Designing an antibody against a HIT domain-containing protein

A glutamate stands out from a helix on this target, offering a negative charge beside a serine, a leucine and several proline-bearing loops. The target is a HIT domain-containing protein from the Terrabacteria group, possibly one domain of a longer chain, and the binder is an antibody Fv. All structures here are modelled, and every effect on binding comes from calculation, with no experiment behind it.

Target sequence: MSPTIPERIEAARAGANPTVVCRMPSGWVVLCDMQFLSGYCILLSDPPVPSLNDLSRSLRAEYLCDMAIVGDALMEVTGAYRINYAIAGNTDPYLHAHIVPRYLSEPEALRKGLPWSHPKEEMDTILFDAERDRPLMEKLREAIQKRL

Starting design: VH: DVQLQESGPSLVKPSQTLSLTCSVTGDFLIGRFLSWIRKFPGNRLEYMGYVMRTGDTNYNPSLKSRISITRDTSKNQYYLDLNSVTTEDTATYYCANHTLEYWGQGTLVTVSA VL: DIVLTQSPATLSVTPGNSVSLSCRASQSVKVQLHWYQQKSHESPRLLIKAAKFRASGIPSRFSGSGSGTDFTLSINSVETEDFGMYFCQQSYDDPWTFGGGTKLEIK

Computed backbone of the complex, before any changes:
């Protein structure tokens, strides 16, 4: 049911992907479908390649630097005390980076774990909402663009 | 969007330095790297190298110490210098972004006496 | 350096027919192989990125396939605007290299 990475990129290019925050040199910044940690972003590589290791050294450096810029922007526009980064791809095998803000307001038992240790019910029900999330997305776009 | 344009002399004498400028507008998609590529008569393309916005460079070993790629971020301009040119350096020179998706229109440089 | 060998060097085709252009790498470039078109007096135009993904605005008659060392650009039902040079390029290892090109011309 969920779109694949290439499908999300095609929709982004067509202006039909409501989760898009902005374009960066290495790809597209989107909000994740799950928003149990507000501001949870994904950097979608464009061109879509199978993994981080399928980028040339110079393109890989650009992608990783773009990922960090998104993290810096998130620190500016949210109250996050730390950003978690993860690159996996076992389910959708196209390069994408999870960029997840962490908050001191999270329950103490969960703050030391991975973001996905949050209750499954929260992850399944606290989802992206275009109206709710628009103000954050606008601030994040501006924060990213001034750092490019 | 992004526009790249090469400029510089169209004729250079052997043993001199070939110097070109790439002017960029709409630069947020250029990223941290700007590339130079040349196309020889006979349709052979050669990737020459890149410069990062930090000033760090990576050059094609075939050009060794003859090449210098630099930038002026305040002017959003990038520069190619190729020393000690010969007639074999006659080519159309292009600048492009690092993914080679956006290219300038190219400038033909002829090296002859 | 990774050598990219394109074949054929010249391909003559009647508009409406389909063609395939070959690019072979001297060692694996995984999927980091890209295709460009260059018409007379124009800059190279990116057609296919990462072996199989069409660049923005590229007609669906263009498609790419392959991985590792063997890659193909296919053009279904060639149109008169398609004539010109076609180049492959690898971004797997430094220095990046281009193939020698295939000239697509009217039969």
């Amino acid at each position: 049911m969920s779109p694949t990475i290439p499908e999300r990129i095609e929709a982004a290019r067509a202006g039909a992907n409501p989760t898009v925050v902005c374009r960066m040199p290495s790809g597209w910044v989107v909000l994740c479908d799950m928003q149990f940690l507000s501001g949870y972003c994904i950097l979608l590589s464009d061109p879509p390649v199978p993994s981080l290791n399928d980028l040339s050294r110079s393109l890989r450096a650009e992608y990783l630097c773009d990922m960090a810029i998104v993290g810096d922007a998130l620190m500016e526009v949210t109250g996050a005390y730390r950003i978690n980064y993860a690159i996996a791809g076992n389910t959708d095998p196209y390069l994408h980076a999870h960029i997840v803000p962490r908050y001191l307001s999270e329950p103490e038992a969960l703050r030391k774990g991975l973001p996905w240790s949050h209750p499954k019910e929260e992850m399944d029900t606290i989802l992206f909402d275009a109206e709710r999330d628009r103000p954050l997305m606008e601030k994040l776009r501006e924060a990213i663009q001034k750092r490019l | 969007d992004v526009q790249l344009q090469e400029s510089g002399p169209s004729l250079v004498k052997p043993s001199q330095t070939l110097s070109l400028t790439c002017s960029v507008t709409g630069d947020f998609l250029i990223g941290r790297f700007l590339s130079w590529i040349r196309k020889f008569p006979g349709n052979r393309l050669e990737y020459m190298g890149y410069v990062m916005r930090t000033g760090d460079t990576n050059y094609n070993p075939s050009l060794k110490s003859r090449i210098s790629i630099t930038r002026d971020t305040s002017k959003n301009q990038y520069y190619l210098d190729l020393n000690s040119v010969t007639t074999e350096d006659t080519a159309t020179y292009y600048c492009a972004n690092h993914t080679l998706e956006y290219w300038g229109q190219g400038t033909l440089v002829t090296v002859s006496a | 350096d990774i050598v990219l060998t394109q074949s054929p060097a010249t391909l003559s085709v009647t508009p409406g027919n389909s063609v395939s252009l070959s690019c072979r790498a001297s060692q694996s470039v995984k999927v980091q192989l890209h295709w460009y078109q260059q018409k007379s007096h124009e800059s190279p135009r990116l057609l296919i990125k990462a072996a199989k993904f069409r660049a923005s605005g590229i007609p669906s008659r263009f498609s790419g396939s392959g991985s590792g060392t063997d890659f193909t650009l296919s053009i279904n039902s060639v149109e008169t605007e398609d004539f010109g040079m076609y180049f492959c390029q690898q971004s797997y290892d430094d220095p990046w290299t281009f193939g020698g090109g295939t000239k697509l011309e009217i039969k």

Numbering runs sequentially along each chain, without an antibody numbering scheme. Binder residues are marked heavy or light, and all others belong to the target.

In the starting model, heavy Arg32 and Phe33 meet that glutamate, Glu62, while heavy Tyr50 and His98 lie against Ser58. The light chain covers the loops from Asp46 to Ser56 and reaches Leu59. Each mutant is built from the best design so far, called the incumbent, and compared with it.

Mutant 1. What happens when heavy G31R and light S91T are made together?

Result: The pair is predicted to weaken binding. Heavy Gly31, in CDR-H1, only grazes Pro25 and Glu62, and the backbone of light Ser91, in CDR-L3, hydrogen-bonds to target Ser56. Both replacements add bulk, but the mutant cannot be placed reliably on the target, so there are no new contacts to interpret. Neither mutation can be blamed alone, and the starting design remains the incumbent.

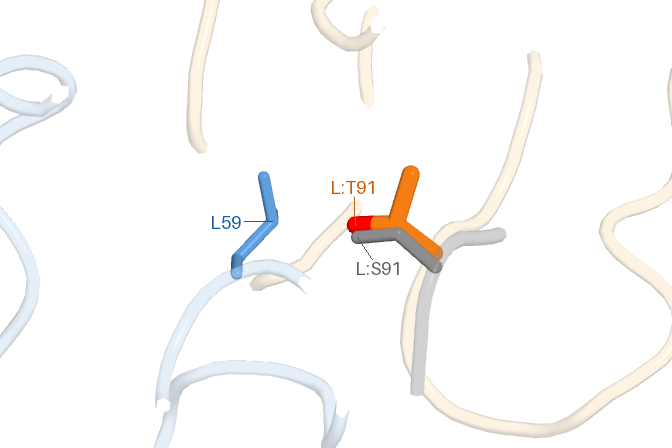
Light S91T is shown near target Leu59, with the old side chain gray, the new one orange and the target's residues blue. Only one of the repeated predictions is pictured each time, with dashes for its possible hydrogen bonds; the text goes by what most predictions agree on, which may be fewer bonds.

Mutant 2. How does light K49R fare in the framework just before CDR-L2?

Result: This mutant ranks lower. Light Lys49 forms a salt bridge with Asp46 and rests on Pro47, close to the like charge of Arg13. Arginine preserves the positive charge in a larger group, but the model settles on no dependable binding position, leaving the cause unclear. The incumbent keeps its lysine.

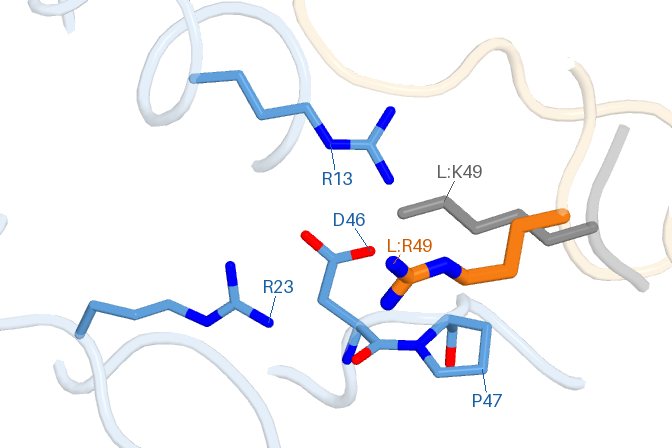
Light K49R is shown with target Arg13, Arg23, Asp46 and Pro47.

Mutant 3. What does heavy F28N do in CDR-H1?

Result: It is predicted to strengthen binding greatly. Heavy Phe28 simply leans on Leu148, the last residue of the target sequence. Asparagine keeps that contact and adds a hydrogen bond to the leucine's backbone, while neighbouring heavy Leu29 gains packing against Met24. A small amide probably suits this spot because it can pair with backbone atoms that a phenyl ring can only cover. This mutant becomes the incumbent.

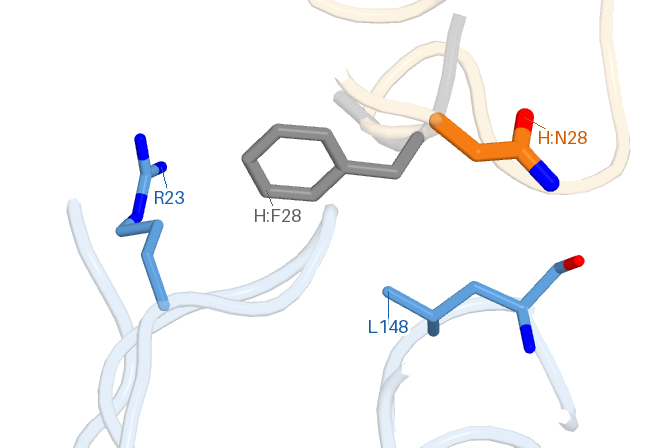
Heavy F28N is shown with target Arg23 and Leu148.

Mutant 4. What is the effect of light Q32M in CDR-L1?

Result: The mutant is expected to be a stronger binder. Light Gln32 hydrogen-bonds to the backbone of target Asp54 and Ser56 and lies against both, as well as Leu55. Methionine gives up those bonds and retains only the packing on Asp54, so the contacts alone do not explain the gain. One possibility is that the bonds barely repay the cost of stripping water from the amide, a cost that methionine largely avoids. Light Met32 is carried forward.

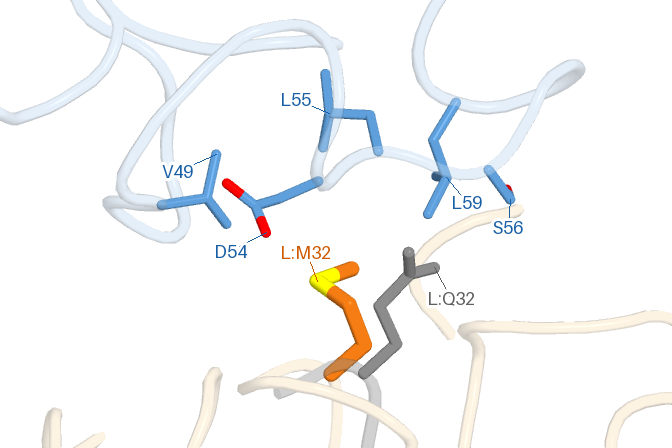
Light Q32M is shown with target Val49, Asp54, Leu55, Ser56 and Leu59.

Mutant 5. What follows from light Y92F, which removes a hydroxyl in CDR-L3?

Result: The mutation is predicted to be strongly deleterious. Tyrosine and phenylalanine alike only brush target Asp54 and Ser56, and nothing in those contacts accounts for so large an effect. The hydroxyl might help position the loop or interact with water, but that is conjecture. Light Tyr92 stays.

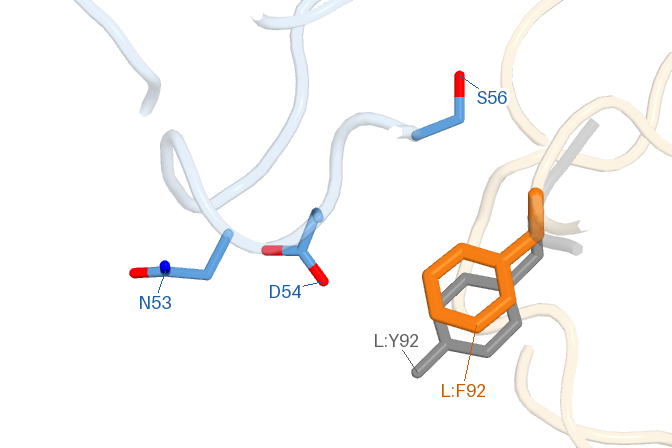
Light Y92F is shown with target Asn53, Asp54 and Ser56.

Mutant 6. How does light M32L compare with the incumbent?

Result: Leucine is expected to hurt binding. It sits against Leu55, whereas light Met32 sits against Asp54. Light Val31 also loses its contact with Pro50, and light Lys49 comes near another positive charge, Arg23. Both side chains are nonpolar, so shape is the likelier explanation: branched leucine may shift the light chain where flexible methionine adapts. Methionine is retained.

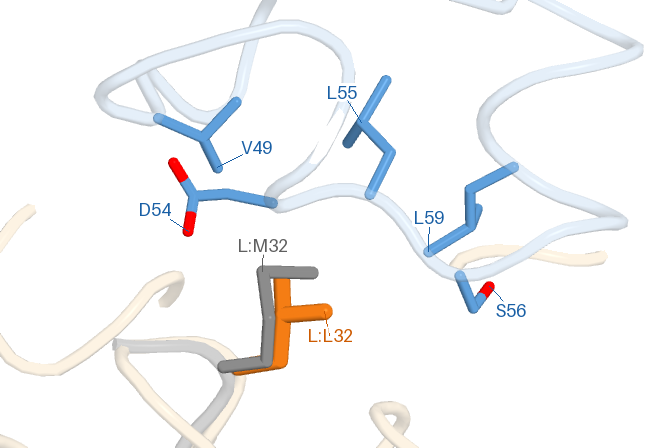
Light M32L is shown with target Val49, Asp54, Leu55, Ser56 and Leu59.

Mutant 7. What comes of heavy F33Y, which adds a hydroxyl in CDR-H1?

Result: The change is predicted to be neutral. Like heavy Phe33, the tyrosine lies across Ser58 and Glu62, and it adds a hydrogen bond to the Ser58 backbone. That bond may do no more than replace one the hydroxyl would otherwise make with water. With no clear advantage to tyrosine, the incumbent stands.

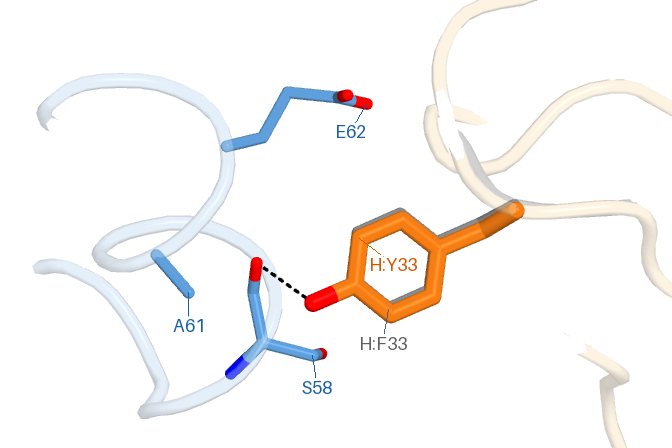
Heavy F33Y is shown with target Ser58, Ala61 and Glu62.

Mutant 8. What do heavy I30V and light K49R do in combination?

Result: Together they are expected to help binding. In CDR-H1, heavy Ile30 grazes Glu62, and valine is similarly peripheral, skimming Pro25 and Glu62. Light Arg49 keeps the lysine's salt bridge to Asp46 and its contact with Pro47, and now also packs against Arg13. Light Ser56 gains a hydrogen bond to Arg13 as well.

Arginines can lie together through their flat guanidinium groups despite their like charges, especially with an acid nearby, which may be happening here. However, K49R alone ranked lower in mutant 2, before heavy Asn28 and light Met32 were present, and this comparison cannot divide the credit between the two mutations. Both enter the incumbent.

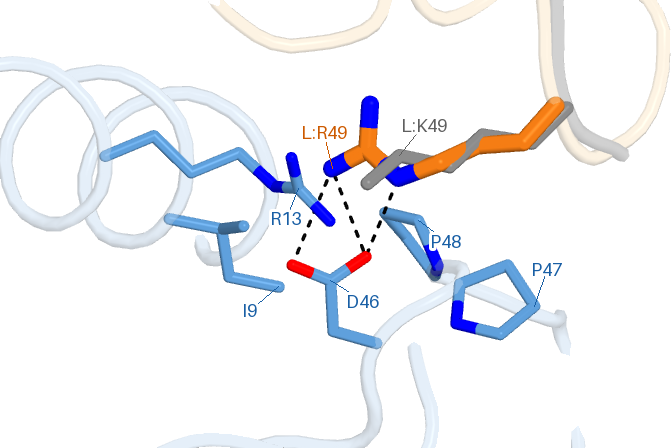
Light K49R is shown with target Ile9, Arg13, Asp46, Pro47 and Pro48.

Mutant 9. Where does heavy F33Q rank?

Result: It ranks far lower. Glutamine hydrogen-bonds to Ser58 and, through its own backbone, to Glu62, but the packing of heavy Phe33 on both residues disappears. Since tyrosine preserves that packing and is tolerated, the helix appears to need a broad ring here more than extra hydrogen bonds. Phenylalanine stays.

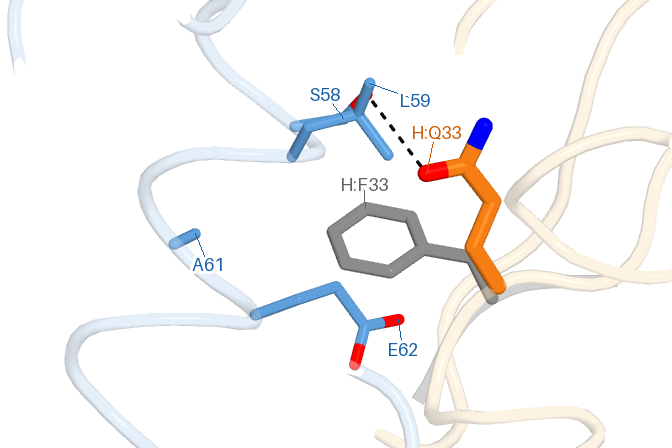
Heavy F33Q is shown with target Ser58, Leu59, Ala61 and Glu62.

Mutant 10. What does light S91D bring to CDR-L3?

Result: A weaker binder is expected. In the incumbent, light Ser91 now has only marginal contact with target Ser56 and Leu59. Aspartate packs on Leu59 and makes a backbone hydrogen bond to target Ser56. Elsewhere, heavy Tyr50 gains a hydrogen bond to Ser58 and light Tyr92 settles against Asp54, but heavy Arg32 loses its backbone bond to Glu62. That loss, or the cost of putting a charge against leucine, may outweigh the additions. The serine is kept.

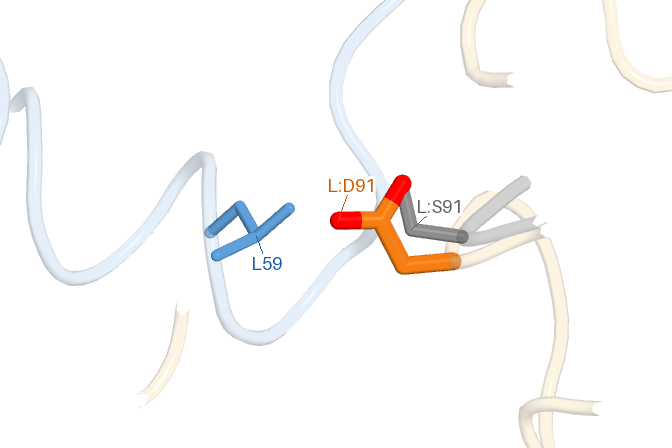
Light S91D is shown with target Leu59.

Mutant 11. How does the interface respond to light W96L in CDR-L3?

Result: Predicted binding weakens sharply. Light Trp96 presses against Leu59 on the target helix, whereas leucine makes no consistent contact with the target. Being hydrophobic is apparently not enough, and the reach and breadth of the indole ring are probably what cover Leu59. The incumbent is unchanged.

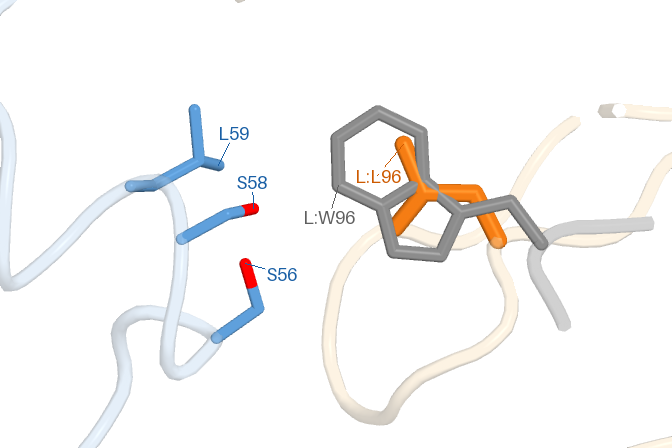
Light W96L is shown with target Ser56, Ser58 and Leu59.

Mutant 12. What happens with light P95D, one position earlier in that loop?

Result: This mutation is predicted to be beneficial. Neither proline nor aspartate touches the target consistently, but other residues gain contacts. Light Asp94 now hydrogen-bonds to target Ser56 and the backbone of Ser58, and light Met32 packs on Val49. Proline restricts the backbone, so replacing it may let CDR-L3 bring Asp94 to the start of the helix, where an acid is often well accommodated. This mutant takes over as the incumbent.

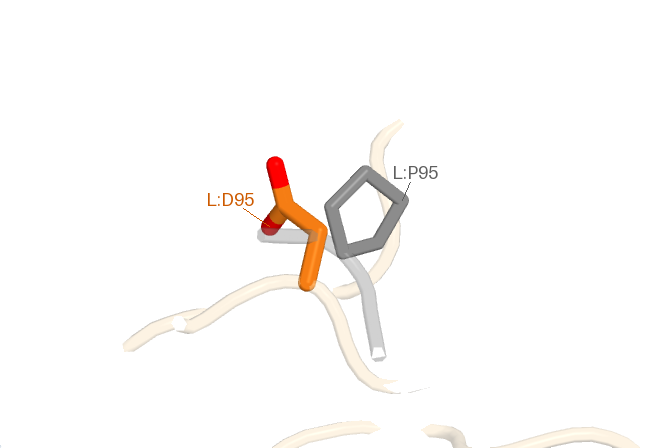
Light P95D is shown, with no target residue close enough to be drawn.

Mutant 13. What is the joint effect of heavy N28G and heavy F33L?

Result: The double mutant ranks lower. Glycine loses the hydrogen bond and packing of heavy Asn28 at Leu148 and merely skirts that residue and Pro25. Leucine hardly reaches Ser58, where heavy Phe33 covers both Ser58 and Glu62.

The surroundings shift too. Heavy His98 exchanges its hydrogen bond to Ser58 for one to the Pro25 backbone and packs on that proline, and heavy Arg32 packs on Glu62. Heavy Leu29 comes off Met24, and heavy Tyr50 off Ser58. Either mutation could be responsible, and neither is adopted.

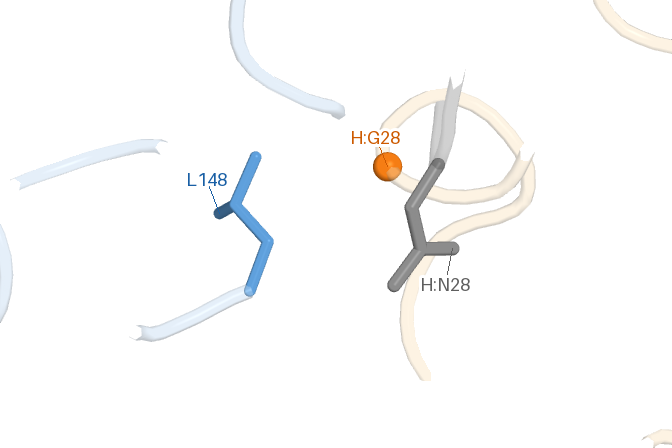
Heavy N28G is shown with target Leu148.

Mutant 14. What does heavy V30I, a return to the starting residue, do?

Result: Predicted binding is essentially unchanged. Heavy Val30 skims Pro25 and Glu62, and isoleucine skims only Glu62. This indifference suggests that light Arg49 supplied the gain in mutant 8, although the incumbent has since acquired light Asp95. Valine remains in place.

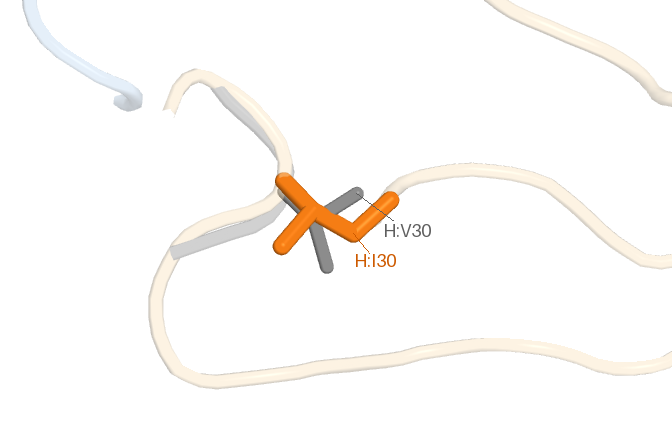
Heavy V30I is shown, with no target residue near enough to be drawn.

Mutant 15. How does heavy R32W fare in CDR-H1?

Result: Tryptophan is predicted to be deleterious. It preserves the backbone hydrogen bond to Glu62 and the packing on Cys65, but cannot form the salt bridges that heavy Arg32 makes with Glu62 and Asp66. Those acids lie a helical turn apart, and the loss of their positive partner is the likely cause. Arginine is retained.

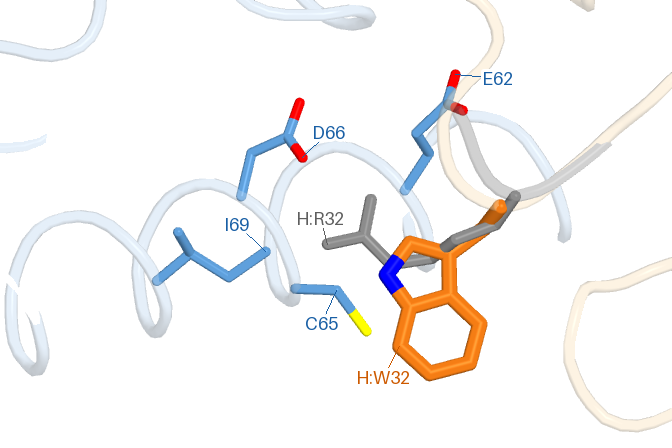
Heavy R32W is shown with target Glu62, Cys65, Asp66 and Ile69.

The best design overall is mutant 12, which carries heavy F28N and I30V with light Q32M, K49R and P95D. It ranks far higher than the starting design, and its interface is modelled with confidence.

Final design: VH: DVQLQESGPSLVKPSQTLSLTCSVTGDNLVGRFLSWIRKFPGNRLEYMGYVMRTGDTNYNPSLKSRISITRDTSKNQYYLDLNSVTTEDTATYYCANHTLEYWGQGTLVTVSA VL: DIVLTQSPATLSVTPGNSVSLSCRASQSVKVMLHWYQQKSHESPRLLIRAAKFRASGIPSRFSGSGSGTDFTLSINSVETEDFGMYFCQQSYDDDWTFGGGTKLEIK

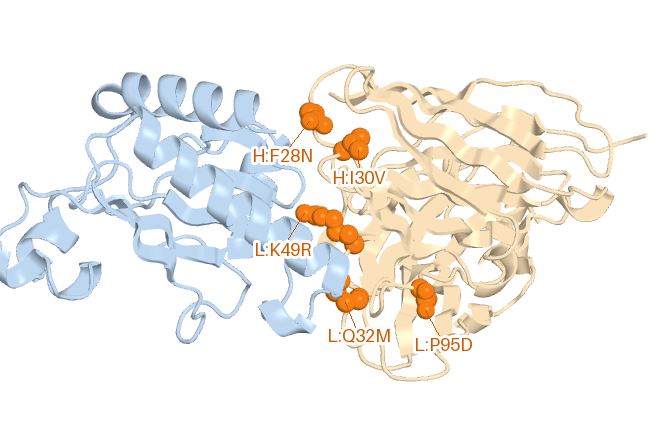
The whole final complex is shown with the target pale blue, the binder pale orange and the side chains that differ from the start as orange spheres.

What does this target want from a binder? Along the helix from Ser58 to Asp66, the predictions favor a positive charge at heavy 32 for Glu62 and Asp66, an aromatic ring at heavy 33 over Ser58 and Glu62, and tryptophan at light 96 against Leu59. Heavy Tyr50 and His98 also cover Ser58. Light Asp94 bonds to target Ser56 and Ser58 once aspartate replaces the proline at light 95.

Around the helix, they favor asparagine at heavy 28 for the Leu148 backbone, flexible methionine at light 32, and a positive residue at light 49 for Asp46, with arginine apparently preferred only in the later background. In the final model, light Lys30 pairs with Asp54, heavy Glu101 pairs with Arg13 and Arg23, and light Phe53 rests on Pro6, Pro48 and Tyr94, though none of these is tested by mutation. Heavy 30 accepts valine or isoleucine.

The predictions argue against giving up the rings at heavy 33 and light 96 or the charge at heavy 32, and against leucine at light 32 or aspartate at light 91. They also favor keeping the hydroxyl of light Tyr92, even though that residue scarcely meets the target.